Nanobody replacements against a MoaD/ThiS family protein

The target is a MoaD/ThiS family protein from the TACK group, possibly a single domain of it: MKEIKVRIYPDLKNVMVIEVNTLSVKEVLETLKDVLKLQGQYVIVKNGKILGDEEYISNHDEITLVPVIEGG

The starting binder is a nanobody, numbered sequentially along its chain: QVQLVESGGGSVQAGGSLRLSCVASGDTSRVDTMGWFRQAPGKEREGVAALNTDSGIKYYADSVKGRFTVSLDNAKNTVYLQMNSLKPEDTALYYCAAIDKDSNFTYRAESVSYWGQGTQVTVSA

Predicted starting complex, target first:
Amino acid sequence: MKEIKVRIYPDLKNVMVIEVNTLSVKEVLETLKDVLKLQGQYVIVKNGKILGDEEYISNHDEITLVPVIEGG
Amino acid sequence: QVQLVESGGGSVQAGGSLRLSCVASGDTSRVDTMGWFRQAPGKEREGVAALNTDSGIKYYADSVKGRFTVSLDNAKNTVYLQMNSLKPEDTALYYCAAIDKDSNFTYRAESVSYWGQGTQVTVSA
């Protein structure tokens, strides 16, 4: 089981550690939207960079979920 | 309506362990997240640990990861919080929380649909 640290814009001081079984950006986004019941579309930001669906994050990474106005 | 009843709180020395239980009753058919929040004096109520009942995925506050484990017994509608390696900083009133599938965000107190009465955990140095 892998884990990641997650913040959700605009609540950046609240960090959650979430257990995941994949590190693919696409599947992590799907998992987090389902588990956290996020409405609309989000992107993963790591170190100030938006990650694409084909990318992977690393175990123990800290990421930020940022809502996207278009798409949903 | 859902009713939540916590038990298992108490006093323990630092390094000790406690296990909290929370029994849910009533119409739980729309509850899809159960977990624990805590509130220390002078602080906001903060999330501690929770799990999604459909997927089994768990999430934790960074400060408790590796020390606390949340679990669920579906047959008894009971969620547990196993607290190991307790620190004085863990002293707080611990609340059981249940979140309906209609809620938008599950990680913040504002999204909680049902609260328990709270059980006190006190950790002495």
């Amino acid at each position: 089981m892998k884990e990641i640290k997650v913040r959700i814009y605009p609540d950046l001081k609240n960090v959650m550690v979430i257990e995941v079984n994949t590190l693919s950006v696409k599947e992590v986004l799907e998992t987090l939207k389902d588990v956290l019941k996020l409405q609309g579309q989000y992107v993963i930001v790591k170190n100030g960079k938006i990650l694409g669906d084909e990318e992977y994050i690393s175990n123990h990474d800290e990421i930020t979920l940022v809502p996207v106005i278009e798409g949903g | 309506q859902v009713q939540l009843v916590e038990s298992g709180g108490g006093s323990v020395q630092a390094g000790g362990s406690l296990r909290l239980s929370c029994v849910a009753s009533g119409d739980t058919s729309r509850v899809d997240t159960m977990g624990w929040f805590r509130q220390a004096p002078g602080k906001e109520r903060e999330g501690v640990a929770a799990l999604n009942t459909d997927s089994g995925i768990k999430y934790y506050a960074d400060s408790v990861k590796g020390r606390f484990t949340v679990s669920l017994d579906n047959a008894k509608n009971t969620v547990y919080l196993q607290m190991n390696s307790l620190k004085p900083e863990d002293t707080a009133l611990y609340y059981c929380a249940a979140i309906d599938k209609d809620s938008n965000f599950t990680y913040r107190a504002e999204s909680v649909s049902y609260w328990g009465q709270g059980t006190q955990v006190t950790v002495s140095a």

All structures and binding outcomes here come from computational prediction, and none has been measured in the laboratory.

1. What happens when the binder receives S103D and R108H together? Both sit in CDR3, where S103 only grazes the target's K37 and R108 grazes the target's D11. Result: Predicted binding is far weaker than for the starting design, which is kept. The mutant has no reliable placement on the target, so its contacts cannot be read. The pair makes the loop more negative, but such faint original contacts do not explain so large a loss.

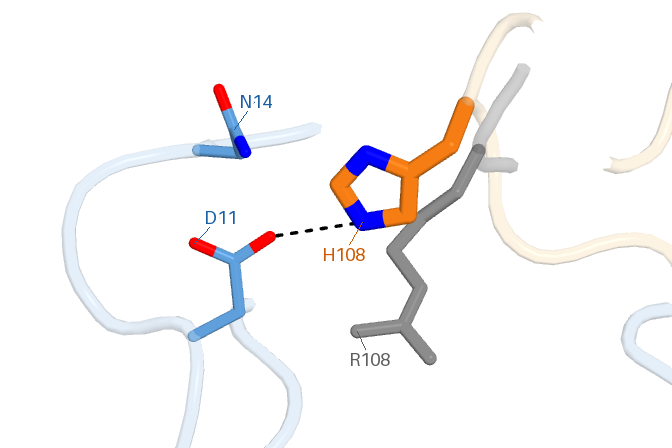
R108H is shown near the target's D11 and N14, with the old side chain gray, the new one orange and target residues blue. Only one of the repeated predictions is pictured each time, with dashes for its possible hydrogen bonds; the text counts only contacts that most of the models share.

2. How does the binder fare with I99T and N104S in CDR3? I99 brushes the target's K37, and N104 rests against the target's Q39. Result: The mutant ranks worse, and the starting design stays. T99 makes no consistent contact, while S104 lies against K37. Nearby, the binder's D100 loses its backbone hydrogen bond to K37, F105 leaves the target's L38, and T106 loses its backbone pairing with the target's L36. The loop probably sits less well as a whole, though either replacement could be responsible.

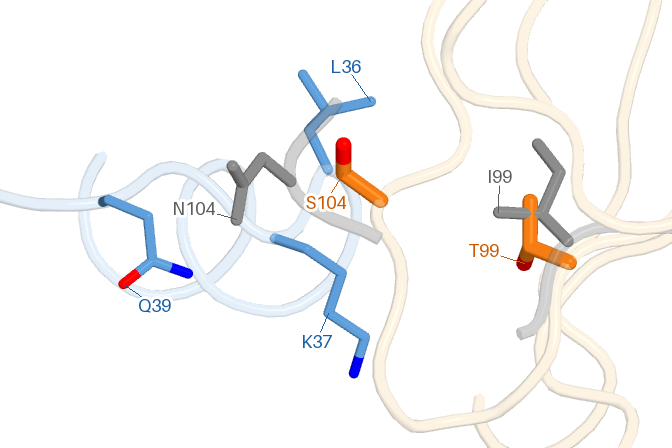
N104S and I99T are shown with the target's L36, K37 and Q39.

3. What does F105N do? The binder's F105, in CDR3, lays its aromatic ring against the target's L38. Result: The mutant is predicted to bind more tightly and becomes the best design so far. N105 gives up that contact and forms backbone-to-backbone hydrogen bonds with the target's L36 and K37. A smaller side chain may let the two main chains approach closely enough to pair, which seems to be worth more than the hydrophobic contact.

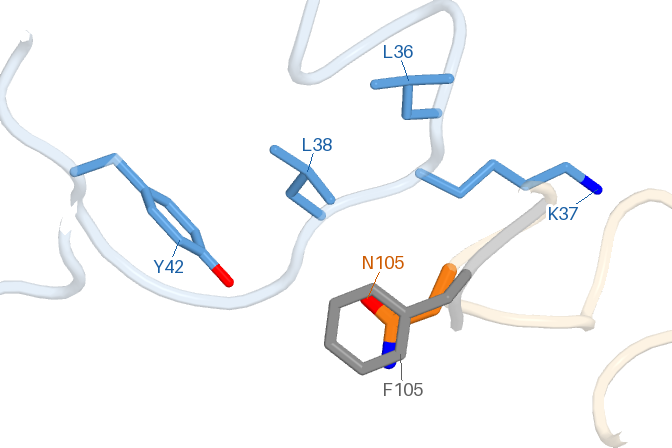
F105N is shown with the target's L36, K37, L38 and Y42.

4. How does I57L, an exchange between isomers, affect the binder? I57 in CDR2 sits against V35 on the target's helix. Result: The calculation strongly disfavors it, and I57 is retained. L57 still meets V35, but the backbone of the binder's K101, over in CDR3, loses a hydrogen bond to the target's K37. The local contacts do not account for the size of the drop. Isoleucine branches closer to the backbone than leucine, and that shape may help seat the binder.

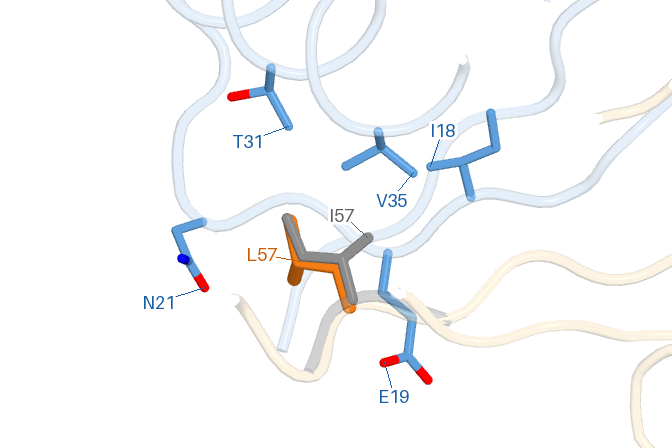
I57L is shown with the target's I18, E19, N21, T31 and V35.

5. What follows from D32L? The binder's D32, in CDR1, forms a salt bridge with the target's K37. Result: This mutant ranks far worse and is set aside, with no dependable bound arrangement predicted. Leucine is close to aspartate in size but cannot pair with a positive charge. Because the replacement is made alone, it suggests that this salt bridge is an important anchor.

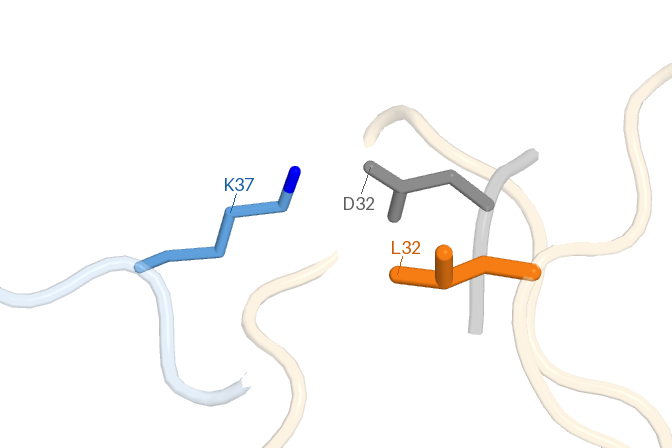
D32L is shown with the target's K37.

6. What is the effect of replacing two binder tyrosines, through Y59D and Y107A? Y59 in CDR2 covers the target's M16, I18, V35 and L36, while Y107 in CDR3 lies against the target's I8 and M16. Result: Predicted binding is much weaker, the mutant's position on the target is uncertain, and both tyrosines stay. Removing two rings from a hydrophobic patch and putting a charge beside it is probably costly, although the share of each replacement is unknown.

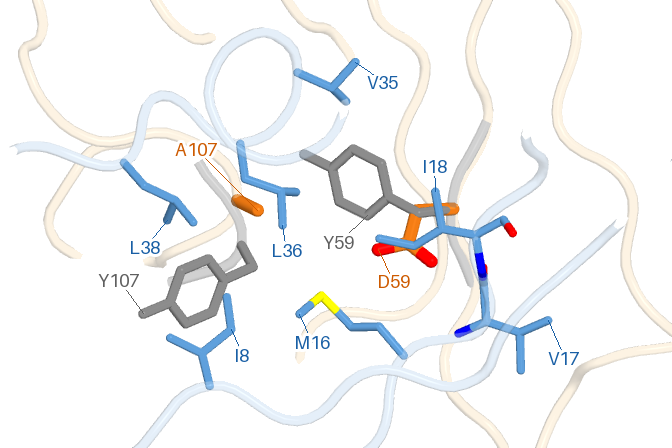
Y59D and Y107A are shown with the mutant overlaid on the earlier design's pose, near the target's I8, M16, I18, V35 and L36.

7. How do S55R and T106P change the picture? The binder's S55, in CDR2, only skims the target's V35. T106, in CDR3, contacts the target's L36 and K37 and hydrogen-bonds to the backbone of V35 and L36. Result: The calculation favors the pair, and both are carried forward. R55 reaches along the target's helix, touching T31, D34 and V35, with a hydrogen bond to T31 and a salt bridge to D34. The binder's I57 now meets T31 too. P106 stays against L36 and K37 but lacks threonine's hydrogen bonds. The new charge pair is a plausible source of the gain, and proline may stiffen the loop, but neither replacement is tested alone.

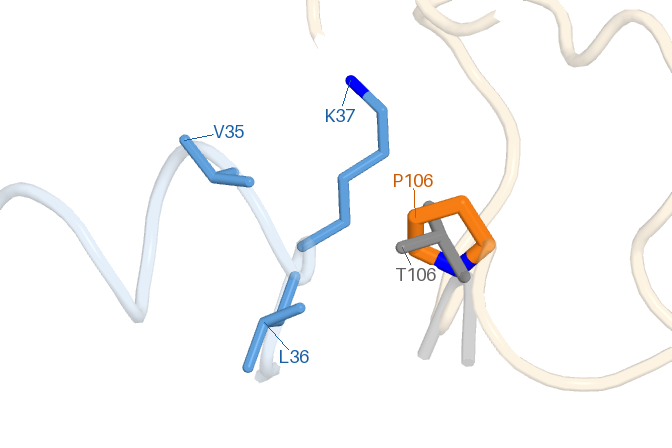
T106P is shown with the target's V35, L36 and K37.

8. What does D100L do in CDR3? In the best design so far, the binder's D100 has only a glancing contact with the target's K37. Result: The replacement is computed to be unfavorable, so D100 remains. L100 finds no lasting partner on the target. The binder's Y59 also loses contact with the target's M16, and K101 loses its backbone hydrogen bond to K37. A hydrophobic side chain here appears to disturb its surroundings without gaining anything to bury itself against.

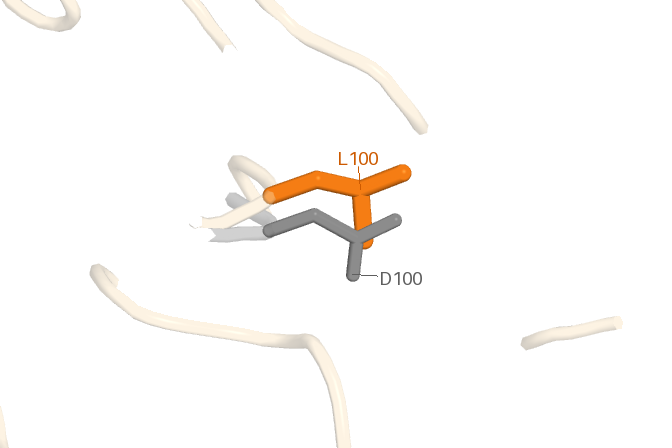
D100L is shown with no target residue close enough to be drawn.

9. How do N104G and Y107W fare together in CDR3? The binder's N104 touches and hydrogen-bonds to the target's Q39, and Y107 contacts the target's I8, M16 and L36. Result: Predicted binding is stronger, making this mutant the best design so far. G104 merely brushes the target's K37, and W107 rests on M16 alone. Elsewhere, the binder's I57 gains contact with the target's I18, P106 with V35, and N105 with L36. Meanwhile N105 loses its backbone pairing with L36, and R55 leaves V35. Glycine's flexibility and the larger ring may together let the binder settle more snugly on the hydrophobic surface, so that the bond to Q39 can be spared.

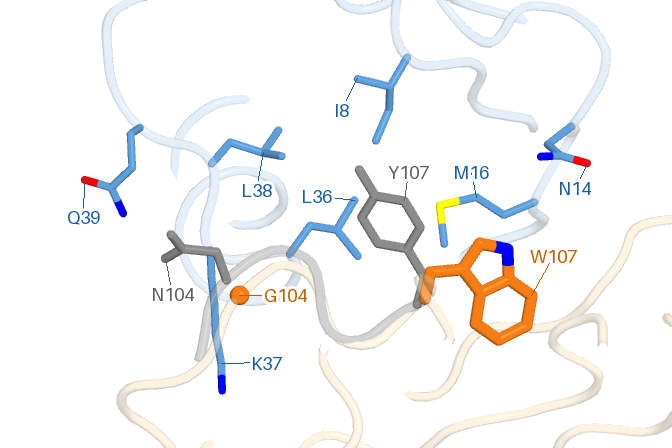
Y107W and N104G are shown with target residues including I8, M16, L36, K37 and Q39.

10. What comes of N52L and Y59W in CDR2? The binder's N52 touches the target's V35, and Y59 spans the target's M16, I18, V35 and L36. Result: The mutant is predicted to bind far more weakly, and neither replacement is kept. L52 still touches V35. W59 keeps M16, I18 and V35 but misses L36, and the binder's framework residue D62 loses its backbone pairing with the target's V15. The larger ring may shift the binder out of alignment, though L52 could also contribute.

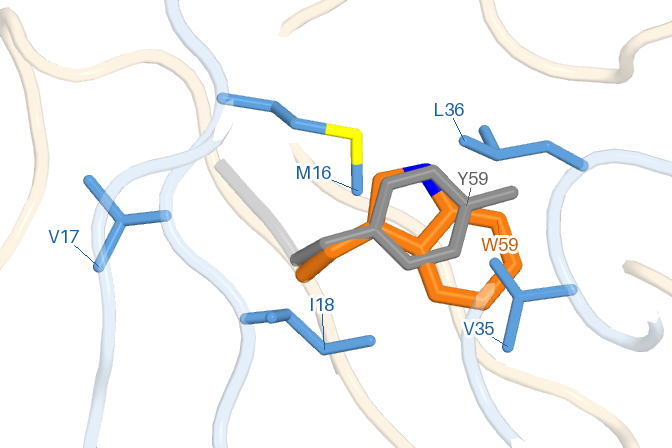
Y59W is shown with the target's M16, V17, I18, V35 and L36.

11. What happens with D100G and N105G in CDR3? The backbone of the binder's D100 now hydrogen-bonds to the target's K37, and N105 leans on the target's L36. Result: The pair is heavily disfavored by the calculation and is dropped. G100 only grazes K37, and G105 only grazes L36 and K37. The binder's R55 gains contact with the target's V35 and I99 with K37, but I57 leaves the target's I18, and P106 leaves V35 and L36. With G104 already present, further glycines may make the loop too flexible to hold its shape.

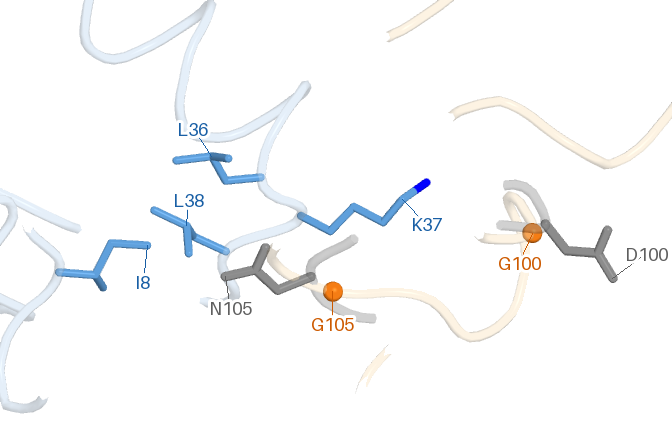
N105G and D100G are shown with the target's I8, L36, K37 and L38.

12. How does the binder respond to R55T and W107F? R55 in CDR2 lies along the target's T31 and D34, forming a salt bridge with D34, and W107 in CDR3 contacts the target's M16. Result: It ranks much worse, so R55 and W107 stay. T55 makes only faint contact with D34 and V35, while F107 still reaches M16. The binder's N52, I57 and Y59 lose their contacts with the target's V35, I18 and L36, respectively. Losing the salt bridge probably loosens CDR2, but the smaller ring may share the blame.

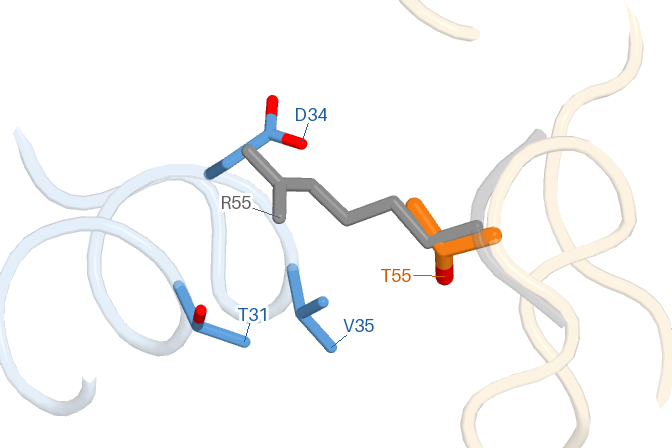
R55T is shown with the target's T31, D34 and V35.

13. What is the effect of D32N with P106E? The binder's D32 pairs with the charge of the target's K37, and P106 nestles against the target's V35, L36 and K37. Result: Predicted binding is far weaker, no trustworthy pose emerges, and the best design so far is unchanged. Asparagine keeps aspartate's shape without its charge, while glutamate puts a charge where proline met hydrophobic residues. Either could be costly.

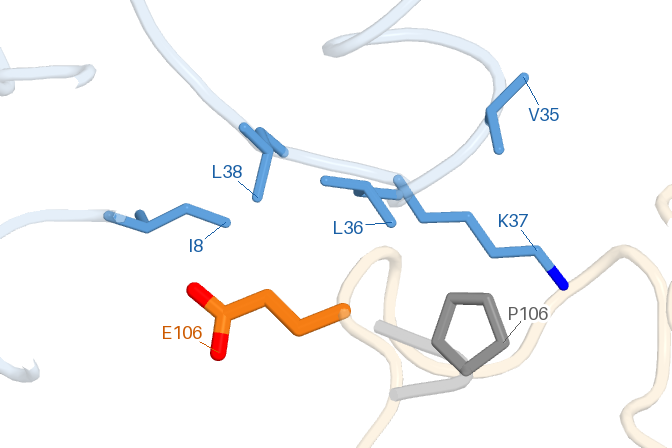
P106E is shown with the mutant overlaid on the earlier design's pose, near the target's I8, V35, L36, K37 and L38.

14. What does N52S do by itself? The binder's N52, in CDR2, rests against the target's V35. Result: The mutant ranks about the same, and N52 is retained. S52 has only slight contact with V35, and the binder's P106 also slips away from that residue. These contacts seem to contribute little, and the position appears to accept a smaller polar side chain.

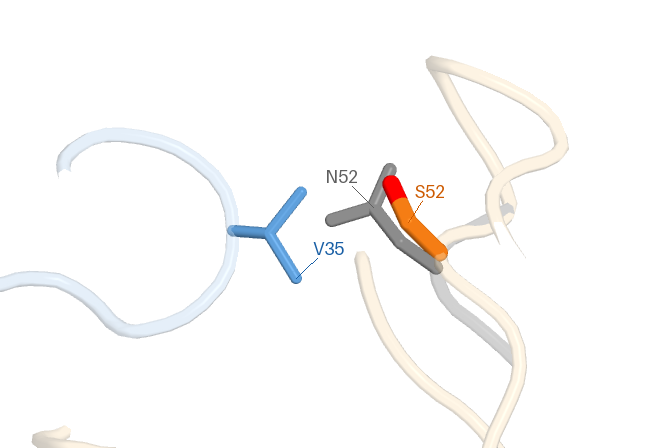
N52S is shown with the target's V35.

15. How do D32S and P106Y fare? The binder's D32 holds its salt bridge to the target's K37, and P106 contacts the target's V35, L36 and K37. Result: The pair is computed to be very unfavorable and is not adopted. S32 has no persistent contact. Y106 reaches the target's I8 and M16, hydrogen-bonds to D11 and pairs backbones with L36. However, the binder's I57 leaves the target's I18, and D100 loses its backbone hydrogen bond to K37. The new contacts apparently cannot offset the weakened hold on K37, though tyrosine's own effect is not isolated.

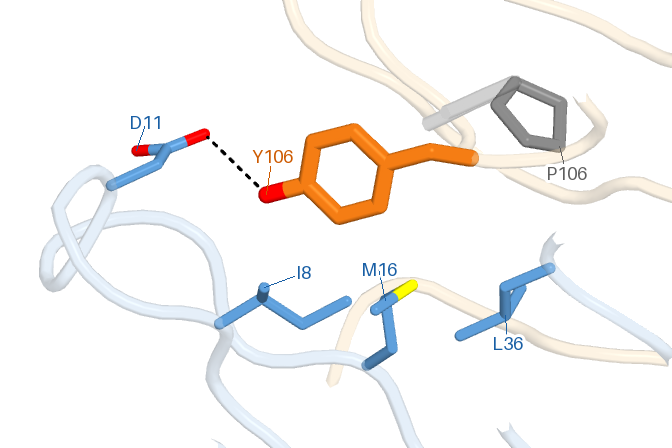
P106Y is shown with the old binder overlaid on the new pose, near the target's I8, D11, M16 and L36.

16. What does D100S do? The binder's D100, in CDR3, hydrogen-bonds through its backbone to the target's K37. Result: Predicted binding is essentially unchanged, and D100 stays. S100 makes the same backbone bond, so the negative charge seems unnecessary. Considering the leucine and glycine mutants too, a small polar residue probably helps keep this backbone in place.

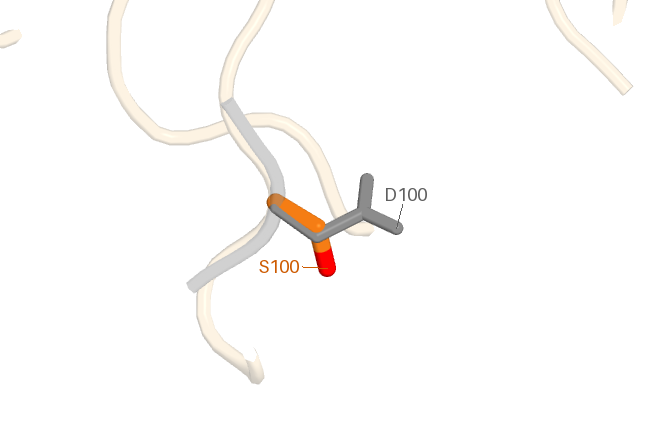
D100S is shown with no target residue near enough to be drawn.

The best design overall comes from mutant 9 and carries S55R, N104G, F105N, T106P and Y107W. It is predicted to bind far more tightly than the starting design, with a confidently modelled interface. Its sequence is: QVQLVESGGGSVQAGGSLRLSCVASGDTSRVDTMGWFRQAPGKEREGVAALNTDRGIKYYADSVKGRFTVSLDNAKNTVYLQMNSLKPEDTALYYCAAIDKDSGNPWRAESVSYWGQGTQVTVSA

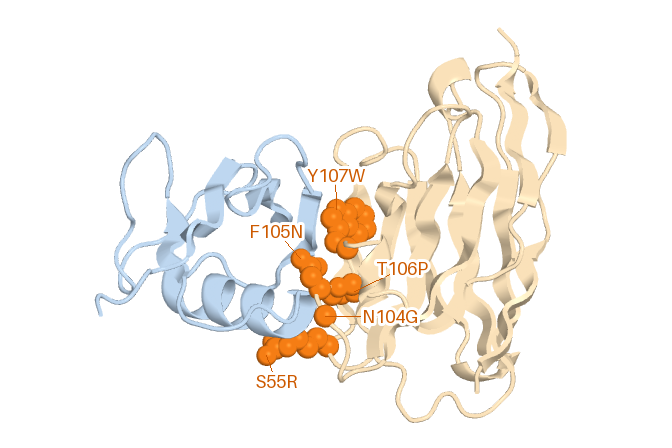
The whole final complex is shown with the target pale blue, the binder pale orange and the side chains that differ from the start as orange spheres.

The predictions favor a binder that covers the target's hydrophobic patch at M16, I18, V35 and L36 and pairs with the charges beside it. For the target's K37, they favor aspartate at binder position 32, supported by backbone hydrogen bonds from positions 100 and 101. Every mutant lacking D32 ranks far worse. For the target's D34, they favor a long, positive side chain, R55. The patch is best served by the binder's I57, Y59, P106 and W107, with flexible G104 and compact N105 alongside. Among these, only positions 57 and 105 are tested singly.

The favored design also keeps contacts that no mutant tests directly. The binder's K58, Y60 and D62 pair backbones with the target's E19, V17 and V15, while D62 forms a salt bridge with the target's K5, and K65 with E3 and E19. Binder positions 52 and 100 tolerate serine. The predictions argue against neutralizing position 32, putting leucine at 57 or 100, and, on the evidence of paired replacements, placing acidic residues against the hydrophobic patch or adding more glycines to CDR3.